# A nanobody against a Lacal_2735 family protein: design review

The starting design was a nanobody (VHH) seated against a helical surface of its target, a Lacal_2735 family protein from Gammaproteobacteria. All complexes described here were modelled, and the outcomes were predictions drawn from those models, not measurements.

Target sequence: MNHTHSGYVRIATITLLSVLSMFSFLKSNPTQKLKKQHSMLLEQAMQAQRRGDIRTYSRLTAEAEEIYTKIKNLSSE

Starting design: QVQLQESGGGLVQPGGSLRLSCAASGDVFSIYDMGWYRQSPGKQRELVATISRDGRANHVYSVKGRFTISRENAKNAWYLQMNSLKPEDTGVYYCHALLSPRSLSWGQGTQVTVSS

Structure prediction before any mutation:
């Protein structure tokens, strides 16, 4: 009895943990997408600065700030 | 994480000069680019100047020839020398760092008022 119940409990625990991990990932997906977009905008801003394109730098950093505000609002709620 | 502290703002007459300072602390080696932004009453925050870690500086047309961004590596400090100030330069000036990994850090702002 202990072998069978212990084996089933461990298998069920691992399966449940996997489902909870997937659910947690899906729940945070909108914030992760925004964080990726924010990082990409800043990378592009760095490239614009290096080529002296100050207008593109200004636009990209402003867009990054808008995304950051969305991330903060989602984290606060 | 990087903390930025501005100083050097104040009240000055048209034609006067100010030097803004930005001191960085924390993970200062993560700083790739520094910048100065300003926000005038009723306007959106706008870029003034940028400088890269290797010293490449860019200024917007409205301040070119009057403002100079610079850095002092030994003090982890950046400056904005502002000459020939005009009333339209009035606003809150923010120090800004673009970091690695890609994130932004802002100072709290320092008020510059150009008025007769």
């Amino acid at each position: 009895m202990n072998h069978t119940h212990s084996g089933y409990v461990r298998i069920a625990t691992i399966t449940l943990l996997s489902v909870l991990s997937m659910f947690s990932f899906l729940k945070s997906n909108p914030t992760q997408k925004l964080k990726k977009q924010h990082s990409m905008l800043l990378e592009q801003a760095m490239q614009a600065q290096r080529r002296g394109d100050i207008r593109t730098y200004s636009r990209l950093t402003a867009e990054a700030e808008e995304i950051y505000t969305k991330i903060k609002n989602l984290s606060s709620e | 994480q990087v903390q930025l502290q501005e100083s050097g703002g104040g009240l000055v007459q048209p034609g006067g000069s100010l030097r803004l300072s930005c001191a960085a602390s924390g993970d200062v080696f993560s700083i790739y680019d520094m910048g100065w932004y300003r926000q005038s009453p009723g306007k959106q925050r706008e870029l003034v100047a940028t400088i890269s870690r290797d010293g490449r500086a860019n200024h917007v047309y409205s301040v070119k020839g009057r403002f100079t961004i610079s850095r002092e590596n030994a003090k982890n400090a950046w400056y904005l020398q502002m000459n020939s100030l005009k009333p339209e330069d009035t606003g809150v000036y923010y120090c800004h760092a673009l970091l690695s990994p890609r994130s932004l850090s802002w100072g709290q702002g320092t008020q510059v008022t150009v008025s007769s």

Residues are numbered sequentially along each chain, not by an antibody scheme. The binder's CDR1 and CDR2 gathered around target Met46, Gln49 and Arg50, with a salt bridge from binder Asp33 to that arginine. CDR3 lay across target Ser39, Leu42, Glu43, Met46 and Glu65. The framework also took part: Leu47 rested on target Ile54, Tyr57 and Ser58, while Tyr37 and Trp106 hydrogen-bonded to target Thr61 and Glu65, respectively.

## Step 1: Glutamate in place of Asp54

Glutamate in place of Asp54 in CDR2 scored above the starting design and became the parent sequence, the basis for further mutations. The aspartate had made no lasting contact, whereas glutamate formed a salt bridge with target Arg50. Its extra methylene probably brought the same charge within reach.

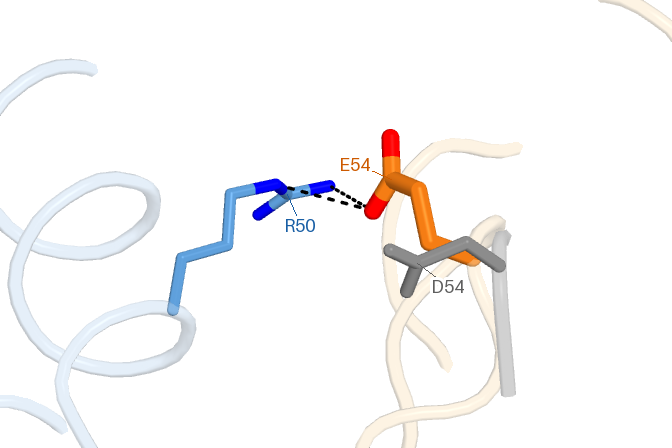
Binder Asp54 (old, gray) and Glu54 (new, orange) beside target Arg50 (blue). These views use one predicted model apiece and draw its polar contacts as dashes; the description keeps to bonds found in a majority of the models.

## Step 2: Histidine in place of Leu98

With histidine in place of Leu98 in CDR3, the design was expected to be a weaker binder, so leucine stayed. Leucine had rested against target Met46, but the variant could not be placed reliably. A polar ring may have been a poor partner for that nonpolar side chain.

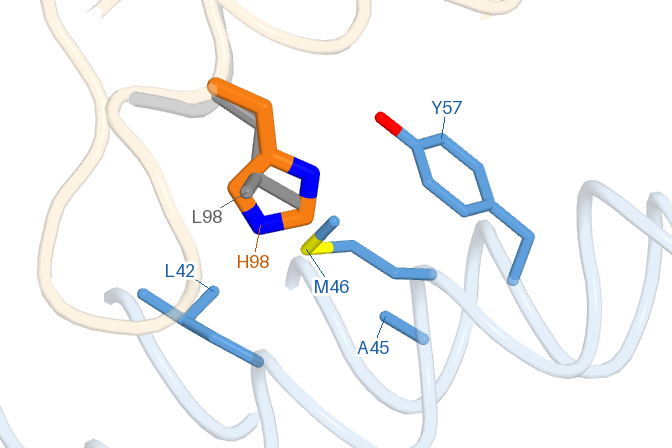
Histidine in place of binder Leu98, with target Leu42, Ala45, Met46 and Tyr57.

## Step 3: Methionine in place of Leu104

Methionine in place of Leu104 in CDR3 scored above the parent sequence and was carried forward. It kept leucine's contacts with target Leu42 and Glu65 and added Thr61 and Ala64. Binder Leu98 also gained contact with target Leu42 and Tyr57. The longer, flexible chain seemed to fit the helical surface better and let the loop settle.

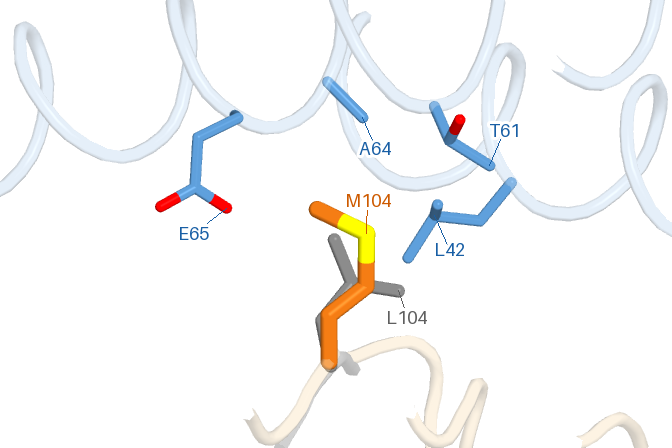
Methionine in place of binder Leu104, with target Leu42, Thr61, Ala64 and Glu65.

## Step 4: Lysine in place of Arg56

Lysine in place of Arg56 in CDR2 scored about level with the parent sequence and was not kept. The backbone hydrogen bond to target Gln49 and the packing against Arg50 survived, but the hydrogen bond to Arg50's backbone did not. New contacts, including lysine's with target Arg51, may have offset the loss.

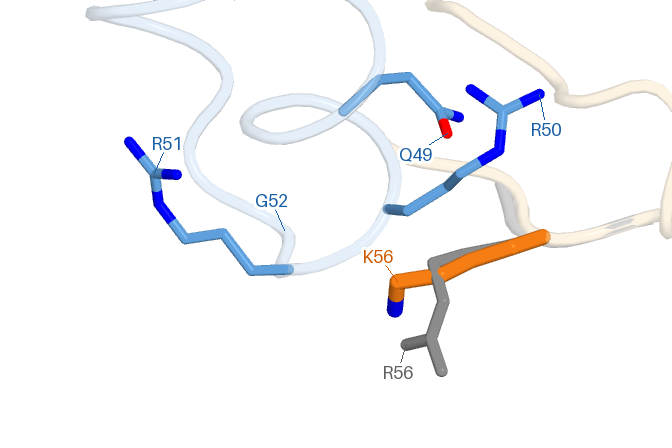
Lysine in place of binder Arg56, with target Gln49, Arg50 and Arg51.

## Step 5: Tyrosine in place of Met104

Tyrosine in place of Met104 scored far below the parent sequence and was dropped. The ring reached target His38 and Tyr68 and hydrogen-bonded to Glu65, but gave up Thr61 and Ala64. Binder Leu98 also lost target Tyr57. A rigid, bulky ring probably could not follow the surface as methionine had, despite its new contacts.

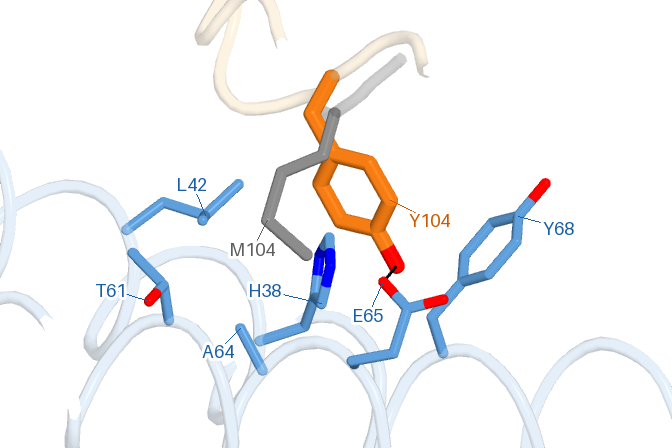
Tyrosine in place of binder Met104, with target His38, Thr61, Ala64, Glu65 and Tyr68.

## Step 6: Proline in place of Ser52

A weaker binder was expected with proline in place of Ser52 in CDR2, and serine remained. Serine had only grazed target Gln49 and Arg50. Proline pressed against Gln49, but binder Thr50 lost its hydrogen bond there, and target Arg50 lost its bonds to binder Tyr32 and Glu54. The constrained backbone may have displaced these polar partners.

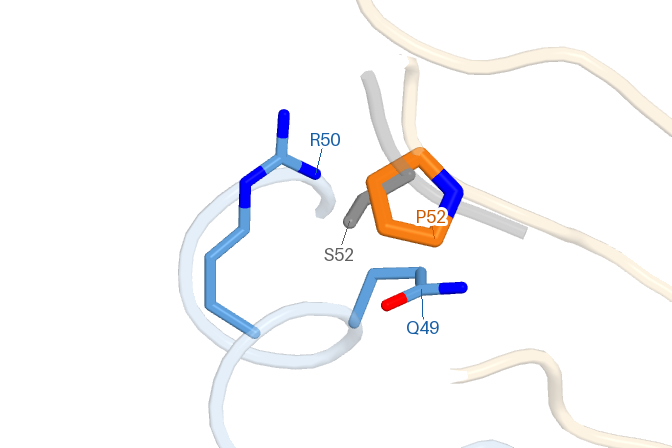
Proline in place of binder Ser52, with target Gln49 and Arg50.

## Step 7: Threonine in place of Leu98

Threonine in place of Leu98 scored far below the parent sequence and was discarded. Leucine had nestled against target Leu42, Met46 and Tyr57, while the shorter, more polar threonine only brushed Leu42 and Tyr57. Together with the histidine result, this suggested that the patch needed a sizeable nonpolar side chain.

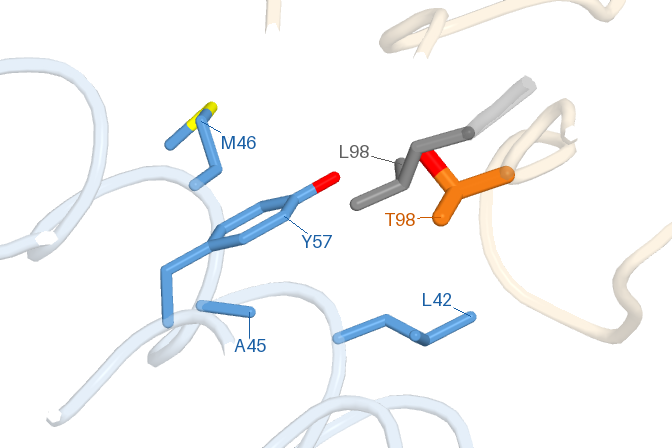
Threonine in place of binder Leu98, with target Leu42, Met46 and Tyr57.

## Step 8: Asparagine in place of Arg102

Predicted binding was essentially unchanged with asparagine in place of Arg102 in CDR3, and the parent sequence stood. Arginine had touched target Ser39 and Leu42 and formed a salt bridge with Glu43. Asparagine kept the Ser39 contact and made a backbone hydrogen bond to target His38, so the salt bridge appeared replaceable.

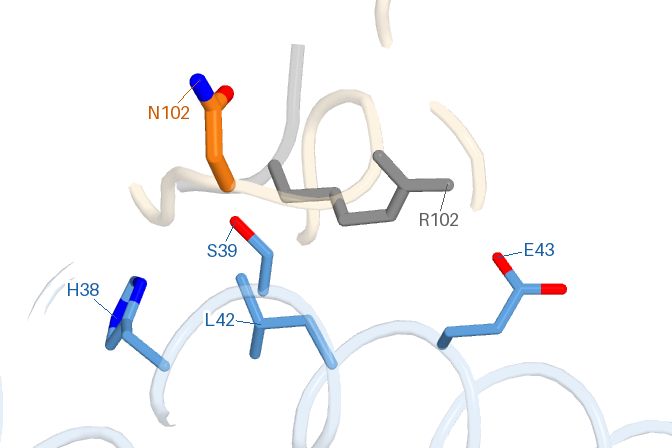
Asparagine in place of binder Arg102, with target His38, Ser39, Leu42 and Glu43.

## Step 9: Lysine in place of Asp33

Lysine in place of Asp33 in CDR1 was expected to give a far weaker binder and was set aside. Aspartate had paired with target Arg50, and the variant had no dependable placement. Charge repulsion was a plausible cause, as was lysine's greater length.

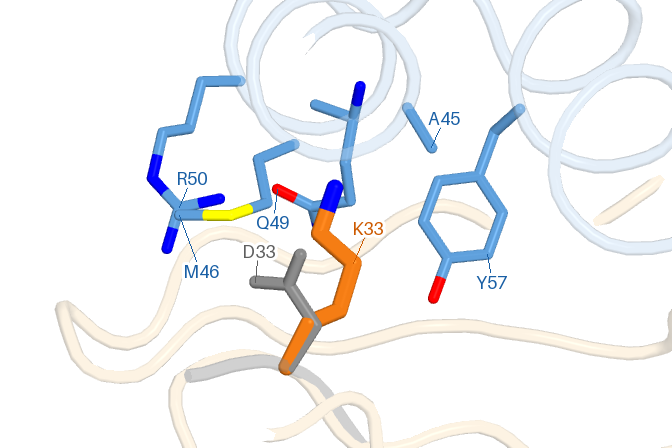
Lysine in place of binder Asp33, overlaid on the parent's pose, with target Met46, Gln49 and Arg50.

## Step 10: Proline in place of Ser103

Proline in place of Ser103 in CDR3 scored far below the parent sequence and went no further. Serine had only skimmed target His38 and Leu42, yet the mutation left the binding arrangement uncertain. Proline restricts the backbone and lacks an amide hydrogen, either of which could have disturbed the loop.

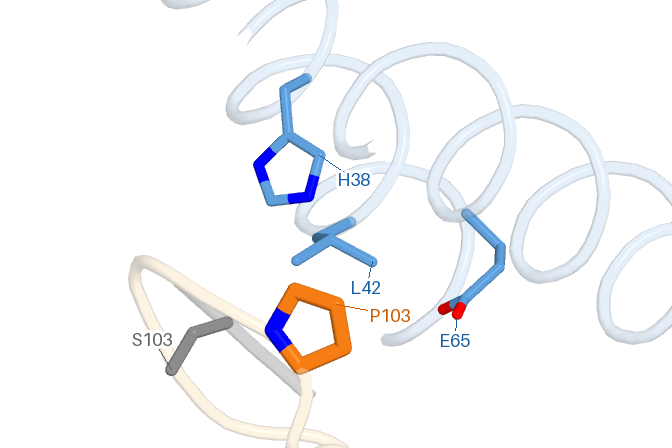
Proline in place of binder Ser103, overlaid on the parent's pose, with target His38, Leu42 and Glu65.

## Step 11: Glutamate in place of Asp33

With glutamate in place of Asp33, the design scored far below the parent sequence, and aspartate stayed. The charge that had paired with target Arg50 was preserved, but no trustworthy complex emerged. Since lysine had also fared badly, side-chain length seemed a likelier common cause than charge.

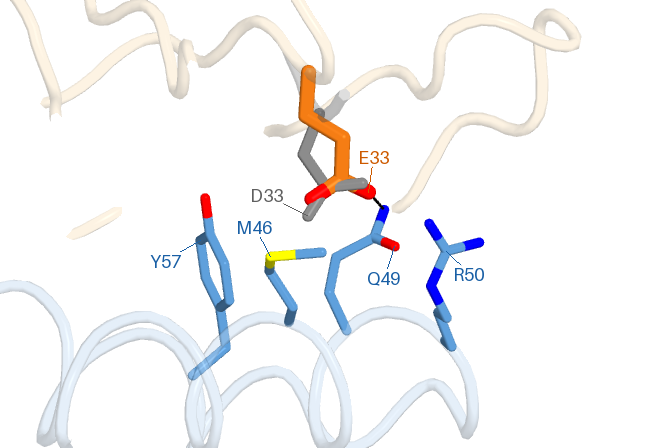
Glutamate in place of binder Asp33, with target Met46, Gln49, Arg50 and Tyr57.

## Step 12: Glycine in place of Ser103

Glycine in place of Ser103 was expected to make a far stronger binder and entered the parent sequence. Where serine had made glancing contact, glycine formed a backbone hydrogen bond to target His38, and binder Pro101 gained one to target Ser39. Binder Asp33 and Ser52 also settled against target Met46 and Arg50, respectively.

In exchange, binder Tyr32 and Tyr37 lost their hydrogen bonds to target Arg50 and Thr61, and binder Leu47 left target Ser58. Removing the side chain probably let the CDR3 backbone approach the helix, with small adjustments across the interface.

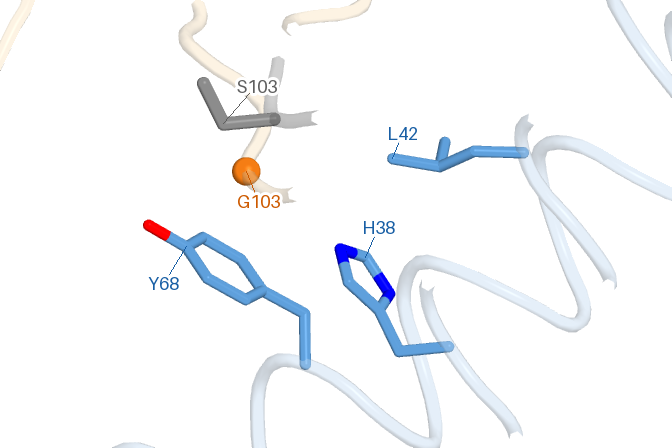
Glycine in place of binder Ser103, with target His38, Leu42 and Tyr68.

## Step 13: Aspartate in place of Tyr32

Aspartate in place of Tyr32 in CDR1 scored far below the parent sequence and was rejected. Tyrosine had lain against target Met46, and the variant could not be positioned with confidence. A small, charged group was presumably a poor substitute for an aromatic ring over methionine.

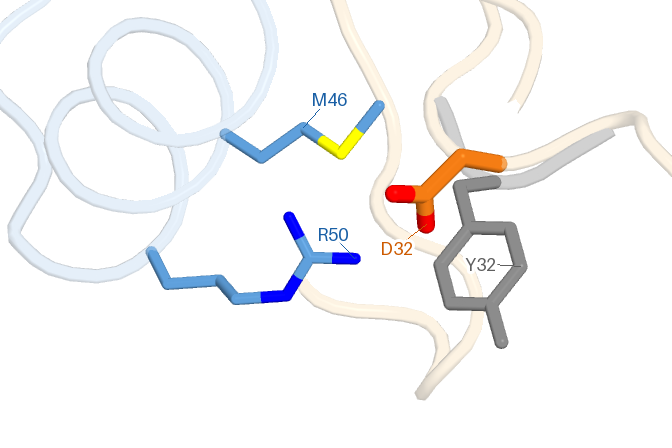
Aspartate in place of binder Tyr32, overlaid on the parent's pose, with target Met46 and Arg50.

## Step 14: Lysine in place of Arg56, alongside Gly103

Tried on the newer parent sequence, lysine in place of Arg56 again scored about the same and was not adopted. It kept the backbone hydrogen bond to target Gln49 and the contact with Arg50. Arginine's hydrogen bond to the target backbone was lost with nothing gained, suggesting that it had contributed little.

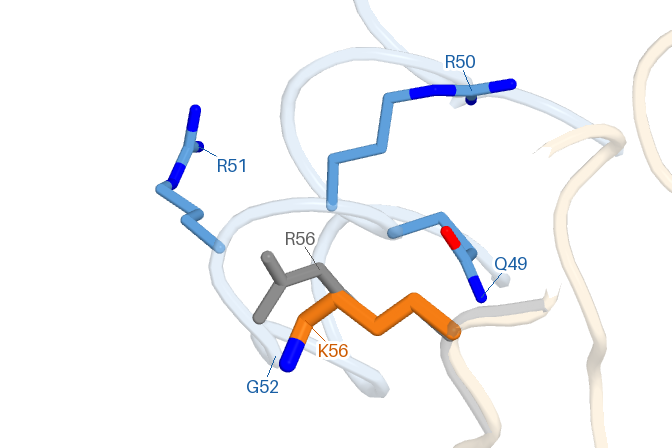
Lysine in place of binder Arg56, with target Gln49, Arg50, Arg51 and Gly52.

## Step 15: Valine in place of Asp33

Valine in place of Asp33 scored on a par with the parent sequence, which was retained. It traded the salt bridge to target Arg50 and contact with Met46 for packing against target Gln49 and Tyr57. Binder Leu47 and Ser52 lost touch with target Ile54 and Arg50, respectively. Negative charge thus seemed optional for a compact residue here, although lysine and glutamate had been tried on an earlier parent.

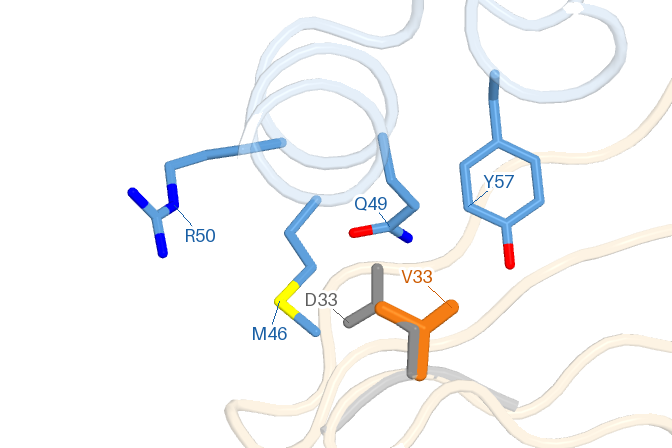
Valine in place of binder Asp33, with target Met46, Gln49, Arg50 and Tyr57.

## Step 16: Valine in place of Met104

The design with valine in place of Met104 was expected to be a weaker binder and was not kept. Methionine by then spanned target His38, Leu42, Thr61, Ala64, Glu65 and Tyr68. Valine reached only Tyr68, and binder Asp33 lost target Met46. Being nonpolar was apparently not enough without length.

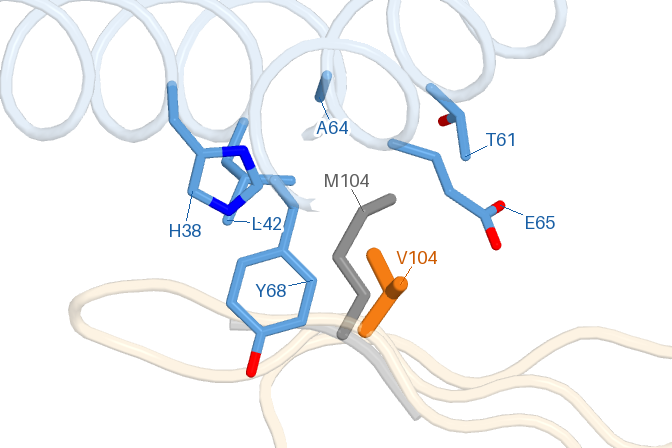
Valine in place of binder Met104, with target His38, Leu42, Thr61, Ala64, Glu65 and Tyr68.

## Step 17: Tryptophan in place of Arg102

Tryptophan in place of Arg102 made little difference to predicted binding, so arginine remained. In this parent sequence, arginine lay against target His38 and the like-charged Lys35. Tryptophan kept those contacts without the charge and added target Tyr68 and Ile71, but binder Met104 lost target Leu42 and Thr61. The gains and losses may have cancelled.

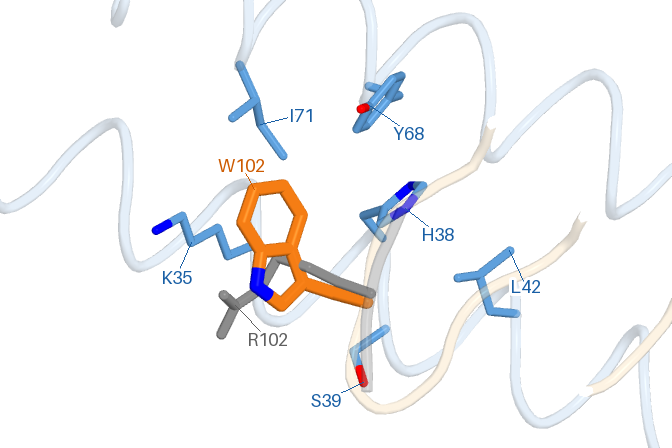
Tryptophan in place of binder Arg102, with target Lys35, His38, Tyr68 and Ile71.

## Step 18: Glutamate in place of Met104

Glutamate in place of Met104 scored far below the parent sequence and was dropped. Methionine's broad contact gave way to a complex too uncertain to interpret. Though similar in length, glutamate would probably have put a negative charge against target Leu42 and Ala64 and near the acidic Glu65.

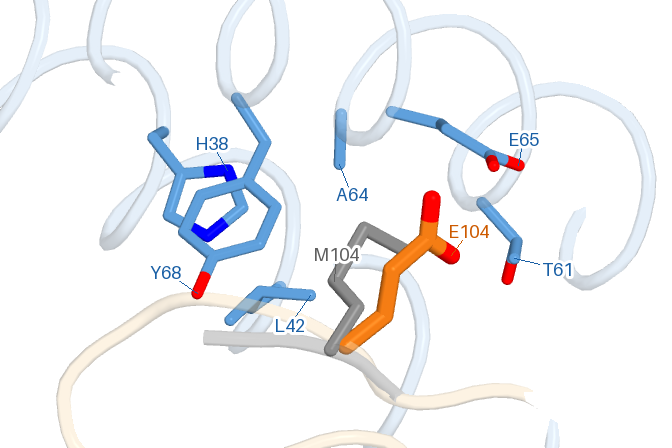
Glutamate in place of binder Met104, overlaid on the parent's pose, with target Leu42, Ala64 and Glu65.

## Step 19: Leucine in place of Gly103

A far weaker binder was expected with leucine in place of Gly103, and glycine stayed. Leucine made only marginal contact with target His38 and Leu42, and the loop's backbone hydrogen bonds to target His38 and Ser39 disappeared. Binder Tyr32, Tyr37 and Leu47 regained the contacts they had made with serine at position 103. This reversal supported the idea that a side chain here held the loop away from the helix.

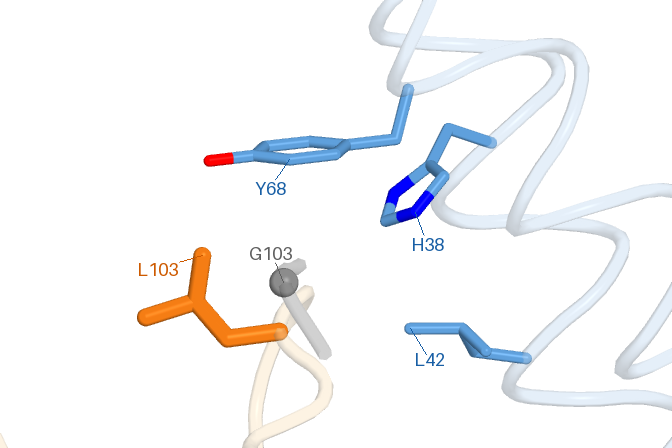
Leucine in place of binder Gly103, with target His38, Leu42 and Tyr68.

## The design with Glu54, Gly103 and Met104

The best design came from step 12 and carried glutamate in place of Asp54, glycine in place of Ser103 and methionine in place of Leu104. It scored far above the starting design, and its interface was predicted with confidence.

Final design: QVQLQESGGGLVQPGGSLRLSCAASGDVFSIYDMGWYRQSPGKQRELVATISREGRANHVYSVKGRFTISRENAKNAWYLQMNSLKPEDTGVYYCHALLSPRGMSWGQGTQVTVSS

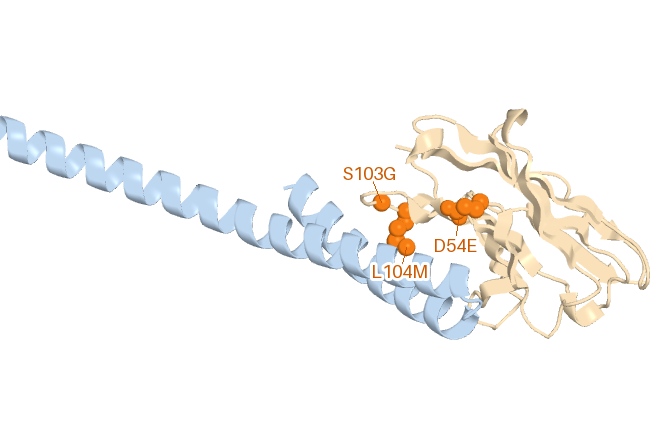
The whole final complex, with the target pale blue, the binder pale orange and the side chains that differ from the start as orange spheres.

## What this target wanted from a binder

In CDR3, the predictions favored glycine at position 103, where the backbone bonded to target His38, over serine, proline or leucine. They favored leucine at 98 against the hydrophobic patch of target Leu42, Met46 and Tyr57. At 104 they favored a long, flexible, nonpolar chain, with methionine ahead of leucine and valine and far ahead of tyrosine and glutamate.

In the other loops, they favored tyrosine over aspartate at 32 against target Met46, a compact aspartate or valine at 33, and an acid long enough to reach target Arg50 at 54. Binder Thr50, Asn58, Leu47 and Trp106 also contacted the target in the final model, but were never varied. Binder position 56 accepted lysine, and 102 accepted asparagine or tryptophan, without predicted gain.

On the binder, the predictions argued against proline at 52, a side chain at 103, long charged residues at 33, polar replacements at 98, and short, bulky or acidic residues at 104.